Client: The target is the IPT/TIG domain of contact site A protein, a cell-adhesion protein of the slime mold Dictyostelium discoideum. The binder is a 94-residue minibinder. Here are both chains, starting with the target.

Target sequence: PTITAVSNGKFGVPTYITITGTGFTGTPVVTIGGQTCDPVIVANTASLQCQFSAQLAPGNSNFDVIVKVGGVPSTGGNGLFKYT

Starting binder sequence: MNEYEQIIAFLKAMIAALGSGNPEQIKLIKRGIKSVRANARAMNFPRSVFRKLDRAARSDDMKEMRSILMSVLSDVKRVARARGASADGDDSSS

Predicted structure:
Amino acid sequence: PTITAVSNGKFGVPTYITITGTGFTGTPVVTIGGQTCDPVIVANTASLQCQFSAQLAPGNSNFDVIVKVGGVPSTGGNGLFKYT
Amino acid sequence: MNEYEQIIAFLKAMIAALGSGNPEQIKLIKRGIKSVRANARAMNFPRSVFRKLDRAARSDDMKEMRSILMSVLSDVKRVARARGASADGDDSSS
Repeated sequence: PTITAVSNGKFGVPTYITITGTGFTGTPVVTIGGQTCDPVIVANTASLQCQFSAQLAPGNSNFDVIVKVGGVPSTGGNGLFKYT
Repeated sequence: MNEYEQIIAFLKAMIAALGSGNPEQIKLIKRGIKSVRANARAMNFPRSVFRKLDRAARSDDMKEMRSILMSVLSDVKRVARARGASADGDDSSS
């Protein structure tokens, strides 16, 4: 799978994250900055949404986003998540 | 993307997932419904939204769940427009 875009979050508030890309099939596993984003709802092979309830360390402004499909980690998601 | 736009996108994703007919999505969709319910409570949505979300969460029929969520989506869009949170609503021709 690939990631082309990730929506921004808000620090201190659980947020629904929109991830755009390719290869989103089955039941992907999503992590942002090493924290899970669940539940993951796959709209189609190019778009998914998930609820990110974890709070990442405020010292980092950009976090890596990984979507795993069938155990295969995505490409393209490095540094795409940030807090506004 | 404001909180209303985020919920709308999430609801659309759940509706699309239910339309695929994949029963593995039901468990994930029910968890998603609980998530939306919690956010709707924090945002003071009308009680009718909660009743619909509760009904969808108790359903095991994908068609029924999808139908209820489509109604919830319509309600959320209307609430967002009324509160001036939607770009479409703010520039409305209505």

How does the starting design sit?

Consultant: Everything here, structures and binding effects alike, is computed; nothing has been tested at the bench. In the model, two binder helices lie across strands of the target. From helix 1, F10 packs on the target's Y16, I41, Q49 and C50, with A13, M14 and A16 covering I41, A43 and Q49. Q6 packs on Y16 and hydrogen-bonds to its backbone. From helix 2, S35 and N39 hydrogen-bond to Y16, while R31 forms a salt bridge with the target's D38 and packs on P39. So there is a greasy center with polar contacts around it. This design is the first template; each variant is compared with the template of the moment.

Client: Take Q6E on helix 1 with R31M on helix 2. What happens?

Consultant: The pair is predicted to impair binding, so the template stays. Q6 had its hydrogen bond to the backbone of the target's Y16, and R31 its salt bridge with D38. The variant has no reliable modelled pose, so its new contacts can't be read. Perhaps the trouble is that E6 adds a negative charge while M31 gives up a positive one, but the two effects can't be separated.

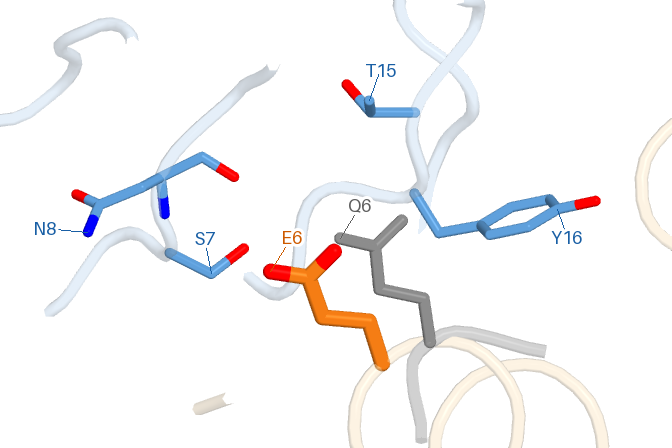
Close-up of Q6E near the target's Y16 and T15, with the old side chain in gray, the new one in orange and target residues in blue. In every panel, a dashed line is a polar contact in that particular model; the text counts only contacts that most of the models share.

Client: Next, F10Y in the middle of helix 1, along with I29T on helix 2.

Consultant: Predicted affinity is about unchanged: the pair is tolerated, but not adopted. Y10 keeps all of F10's packing on Y16, I41, Q49 and C50, and adds a hydrogen bond to the backbone of the target's P39. Position 29 only grazes I41 before and after. Both residues at 10 are aromatic, which may be why the packing survives; the contacts don't show why the extra hydrogen bond brings no gain.

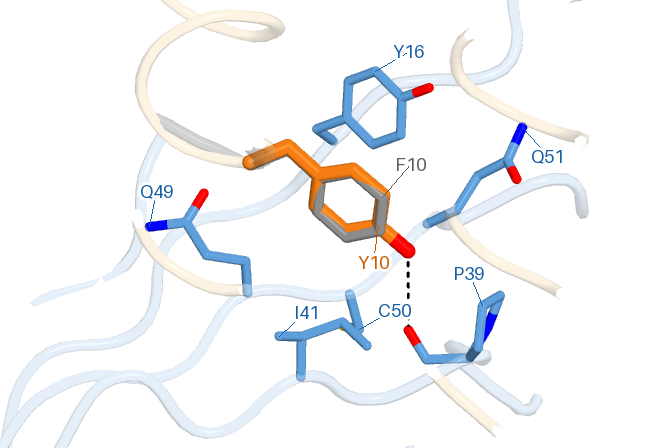
Close-up of F10Y with the target's Y16, P39, I41, Q49 and C50.

Client: What about Q6L and A13G, both on helix 1?

Consultant: This variant is expected to be a weaker binder, and the template is kept. Q6 was hydrogen-bonded to Y16's backbone, and A13 was packed on the target's I41, A43 and Q49. No dependable pose comes out for the variant. Leucine's side chain cannot hydrogen-bond and glycine has no side chain to pack, so either swap could plausibly cost something.

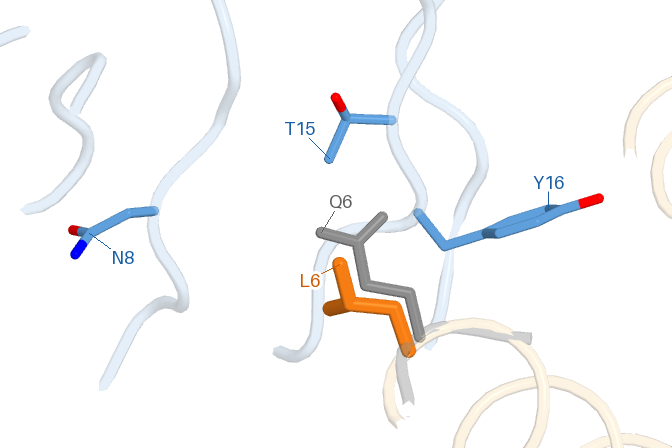
Close-up of Q6L, laid onto the earlier design's pose, beside the target's T15 and Y16.

Client: And F10L with R31Q?

Consultant: Disfavored by the calculation; the template doesn't change. F10 spans four target residues, and R31 pairs with D38 and packs on P39. The model doesn't settle on a pose for the variant. Leucine lacks the aromatic ring and glutamine lacks the charge, and both losses may matter, in unknown proportion.

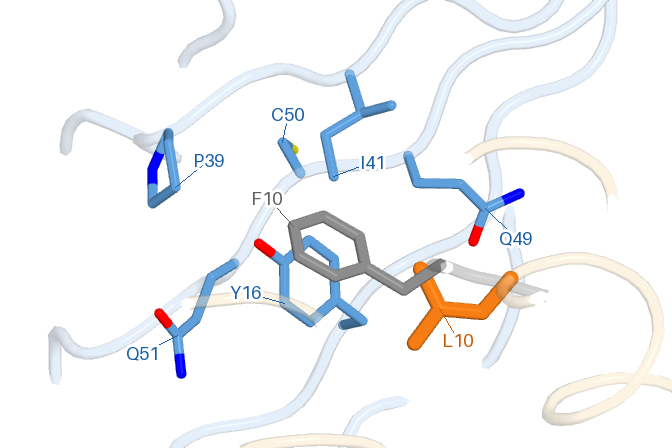
Close-up of F10L with the target's Y16, I41, Q49 and C50.

Client: Now A9T on helix 1 and L28K on helix 2.

Consultant: Predicted affinity increases, and this variant becomes the template. A9 and L28 had made only glancing contacts. T9 now packs on the target's Q49, while K28 forms a salt bridge with D38 and packs on P39. Nearby, the unchanged Q25 gains packing on V42 and a hydrogen bond to its backbone. A positive charge close to D38 is a likely contributor, though A9T arrives with it and may share the credit.

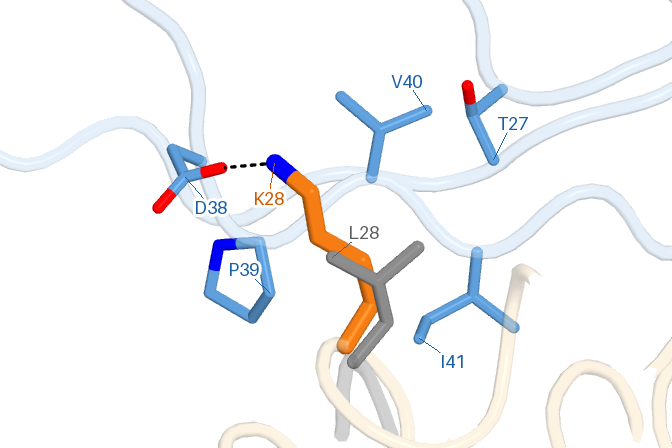
Close-up of L28K with the target's D38, P39 and V40.

Client: On that new template, E24S near the start of helix 2 and N39F further along it?

Consultant: The pair is predicted to be strongly damaging, so it is dropped. E24 had only brushed the target's G26 and T27, whereas N39 was hydrogen-bonded to Y16. The variant's pose is too uncertain to interpret. Phenylalanine is much bulkier than asparagine and may not fit beside Y16, but E24S can't be cleared of blame.

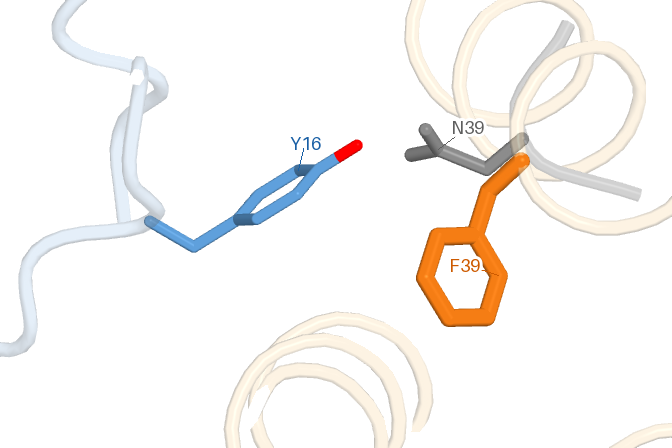
Close-up of N39F beside the target's Y16.

Client: Try K28R and R31E, neighbors on helix 2.

Consultant: Binding is predicted to stay about level, and the template is retained. K28 and R31 had both been paired with D38 and packed on P39. R28 instead packs on the target's T27 and V40 and hydrogen-bonds to the backbones of P28 and V40; E31 still packs on P39. Both salt bridges go, as does Q25's packing on V42. New hydrogen bonds may roughly offset the lost charge pairing.

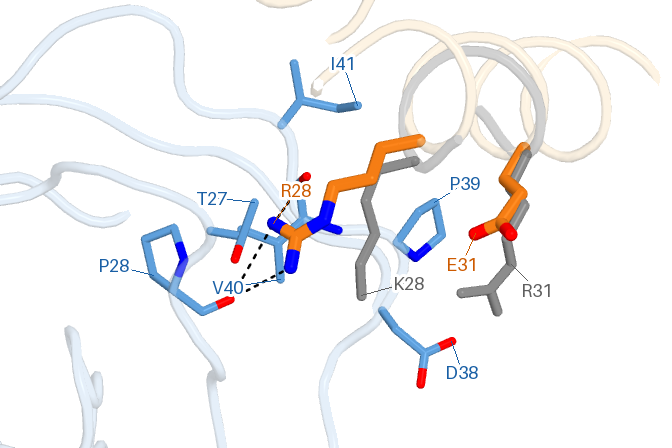
Close-up of K28R and R31E with the target's T27, D38, P39 and V40.

Client: Q25A with I29V, again on helix 2?

Consultant: A much weaker binder is expected, and the template stands. Q25 had packed on V42 and hydrogen-bonded to its backbone; I29 had little contact with I41. The variant yields no trustworthy pose. Alanine can neither reach as far nor hydrogen-bond through its side chain, which is a plausible reason, though I29V was changed at the same time.

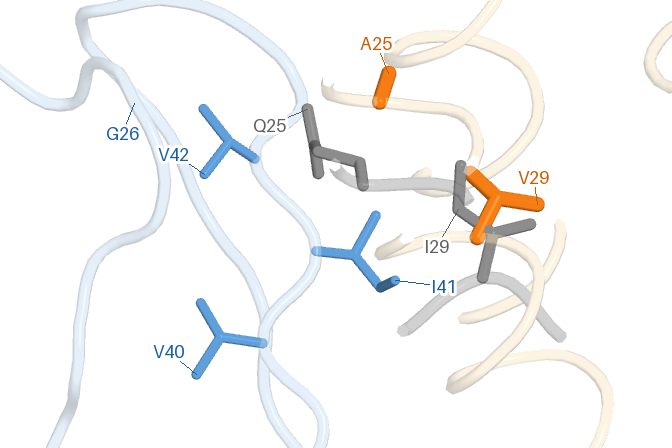
Close-up of Q25A and I29V with the target's I41 and V42.

Client: Then Q25E together with K28R.

Consultant: Predicted affinity decreases, and the swaps are not kept. E25 has no lasting contact with the target, so Q25's hydrogen bond and packing at V42 are gone. R28 packs on T27 and hydrogen-bonds to V40's backbone, but gives up K28's salt bridge with D38. K28R was tolerated alongside R31E, which puts suspicion on the negative charge at 25 without proving it.

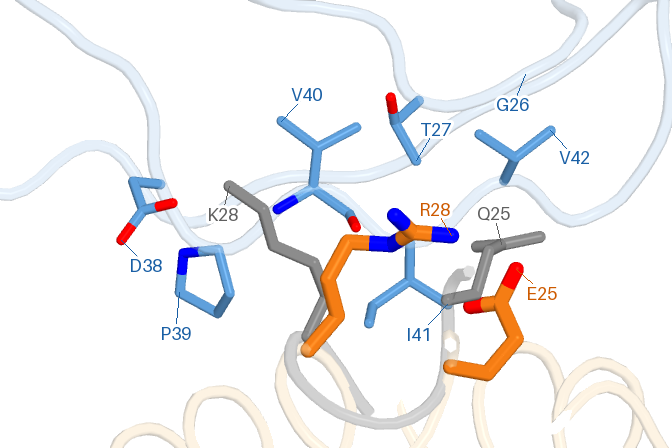
Close-up of Q25E and K28R with the target's T27, D38, V40 and V42.

Client: M14I and G19K, the latter near the end of helix 1?

Consultant: This one is favored by the calculation and becomes the new template. The contacts barely explain it: I14 packs on the target's I41 just as M14 did, and position 19 has no steady target contact either way. Lysine generally suits a helix better than glycine, so a steadier binder is one possibility, but the gain can't be assigned to either swap.

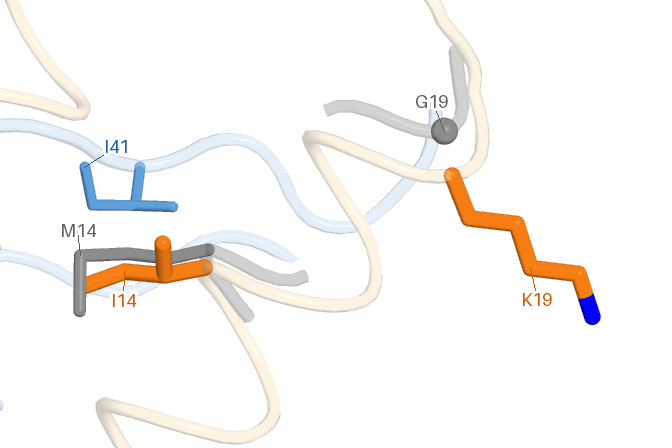
Close-up of M14I and G19K with the target's I41.

Client: With those in place, Q6F and K28L?

Consultant: Binding is predicted to be severely impaired; the template holds. Q6 had been hydrogen-bonded to Y16's backbone, and K28 paired with D38 and packed on P39. The variant's own contacts can't be read with confidence. Both swaps replace polar side chains with greasy ones that can't make those bonds, a likely handicap here. K28L also restores the starting design's residue.

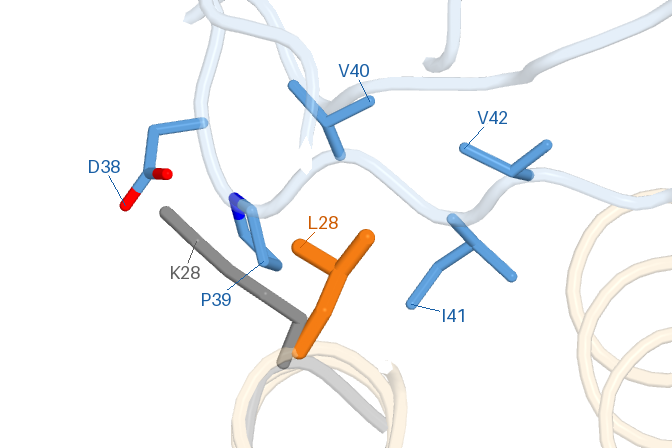
Close-up of K28L, laid onto the earlier design's pose, with the target's D38, P39 and V40.

Client: E24A with Q25E, side by side on helix 2.

Consultant: The calculation puts this far below the template, which remains. E24 had just touched T27, while Q25 held V42 by packing and a backbone hydrogen bond. No clear pose emerges for the variant. Glutamate at 25 again accompanies a loss, and its charge may suit the spot poorly; what E24A adds is unknown.

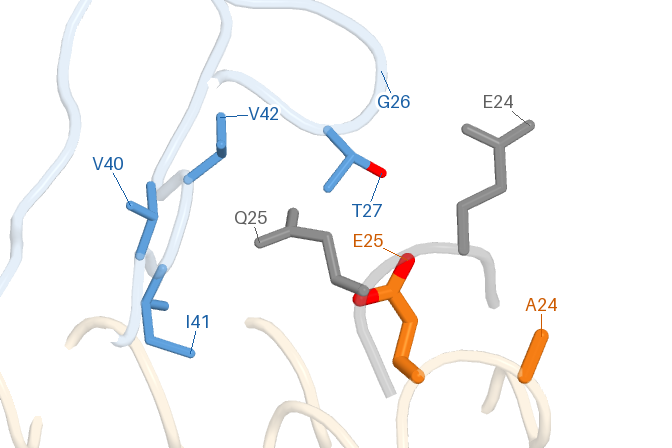
Close-up of E24A and Q25E with the target's T27 and V42.

Client: Two small changes: A13S on helix 1 and G32A on helix 2?

Consultant: Small as they are, they are predicted to be highly damaging together, and neither is carried forward. A13 had packed on the target's Q49, and G32 had sat lightly against P39. The pose can't be trusted for the variant. Serine puts a polar hydroxyl where a plain methyl had packed, and alanine adds bulk at 32; either could disturb a close fit.

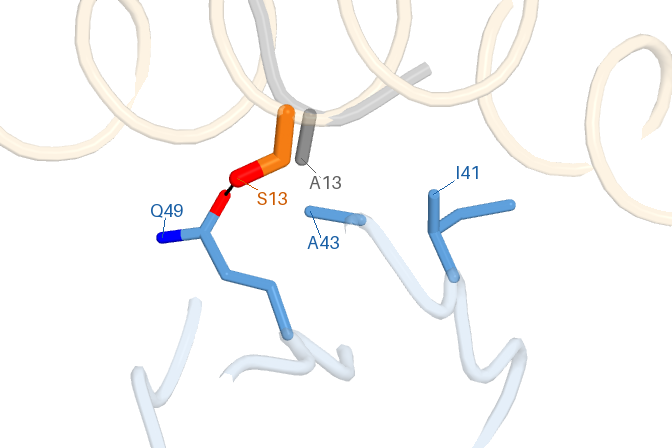
Close-up of A13S with the target's I41, A43 and Q49.

Client: I14L and E24S?

Consultant: Predicted affinity drops sharply, so I14 and E24 stay. I14 was packed on I41, and E24 had only a faint contact with T27. The model offers no firm pose to compare. Leucine is as greasy as isoleucine but differently shaped, so shape may count at 14; equally, E24S may carry the loss.

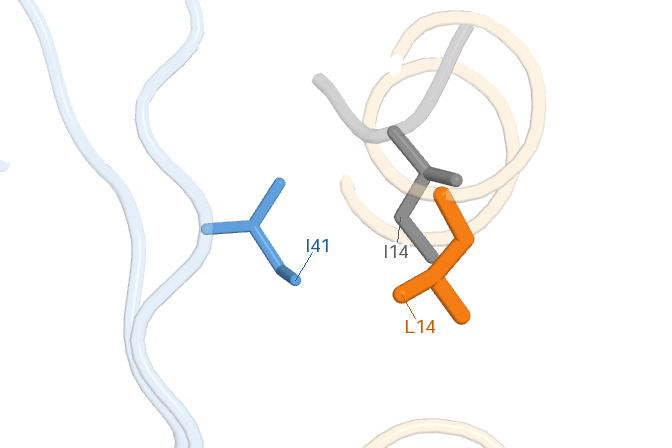
Close-up of I14L beside the target's I41.

Client: F10S and K28Y, one on each helix?

Consultant: A far weaker binder is expected, and the template is unchanged. F10 was packed on Y16, I41 and Q49, with its backbone hydrogen-bonded to Q49. K28 had its salt bridge with D38 and its packing on P39. The variant's placement is unresolved. Serine is too small and polar to replace a phenyl ring in a greasy patch, which probably hurts; K28Y's share is unclear.

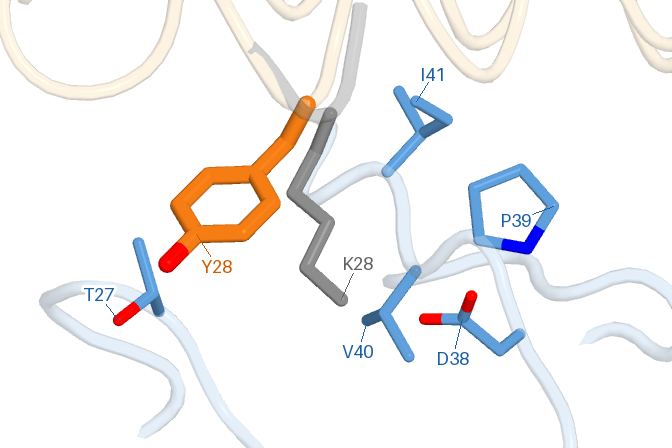
Close-up of K28Y, laid onto the earlier design's pose, with the target's D38, P39 and V40.

Client: And K28N with N39V, both on helix 2?

Consultant: The pair is predicted to be strongly advantageous, and it becomes the template. N28 gives up the salt bridge with D38 but still packs on P39 and hydrogen-bonds to V40's backbone. V39 trades N39's hydrogen bond for packing on Y16, and the unchanged Q6 now packs there too. A small greasy side chain probably suits the face of Y16, but the two swaps aren't separated.

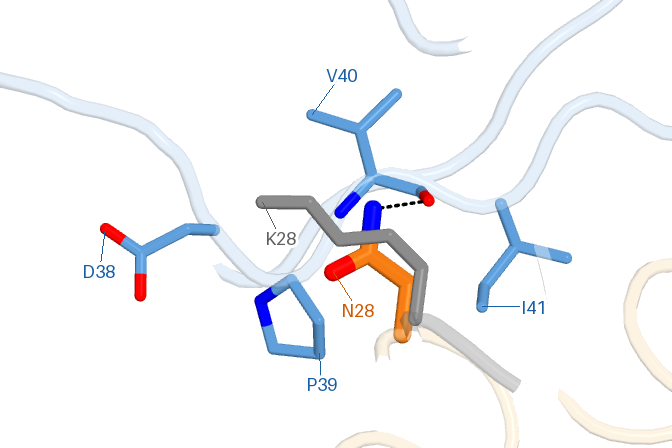
Close-up of K28N with the target's D38, P39 and V40.

Client: Where does that leave the design?

Consultant: This last template is the best of the series, with a predicted affinity far above the starting design's and a confidently modelled interface. It carries A9T, M14I, G19K, L28N and N39V.

Final binder sequence: MNEYEQIITFLKAIIAALKSGNPEQIKNIKRGIKSVRAVARAMNFPRSVFRKLDRAARSDDMKEMRSILMSVLSDVKRVARARGASADGDDSSS

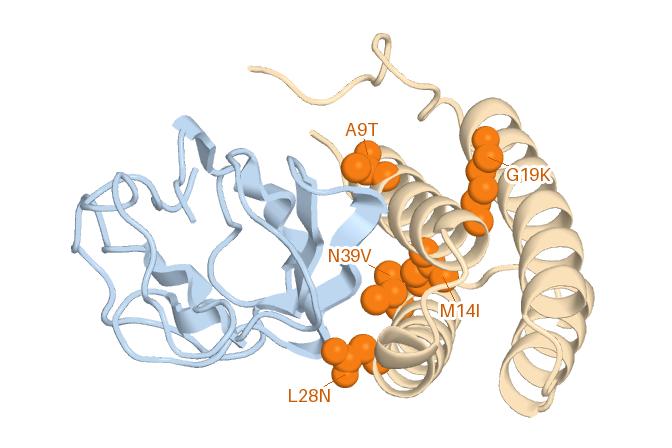
The whole final complex, with the target in pale blue, the binder in pale orange and the side chains that differ from the start as orange spheres.

Client: So what does this target want from a binder?

Consultant: The predictions favor a greasy core on helix 1, set against Y16, I41 and Q49. Position 10 wants an aromatic: phenylalanine or tyrosine serves, while the variants with leucine or serine lose. Position 13 favors alanine, since glycine and serine both came with losses. At 14, isoleucine and methionine both pack on I41; leucine appears only in a losing pair.

Around that core, the predictions favor side chains that hydrogen-bond to the target's backbone. Glutamine at 6 serves Y16, and every variant replacing it with glutamate, leucine or phenylalanine falls. Glutamine at 25 serves V42, and alanine or glutamate there always accompanies a loss. Position 28 favors a polar residue that meets P39 and V40: asparagine is in the best design, lysine in an earlier improvement, and arginine gives mixed results. A salt bridge to D38 can help but isn't essential.

At 39, valine against Y16 looks better than bulky phenylalanine. Arginine at 31 is the safe choice, although glutamate was tolerated beside K28R. S35, which hydrogen-bonds to Y16 and Q51, was never varied, so keeping it is simply prudent.

What to avoid, then, is shrinking the aromatic at 10, putting greasy or negatively charged residues at 6, and losing the glutamine at 25. Changing E24 is also risky, for reasons its faint contacts don't reveal. Since all the swaps came in pairs, these are leanings, and single swaps would be the way to test them.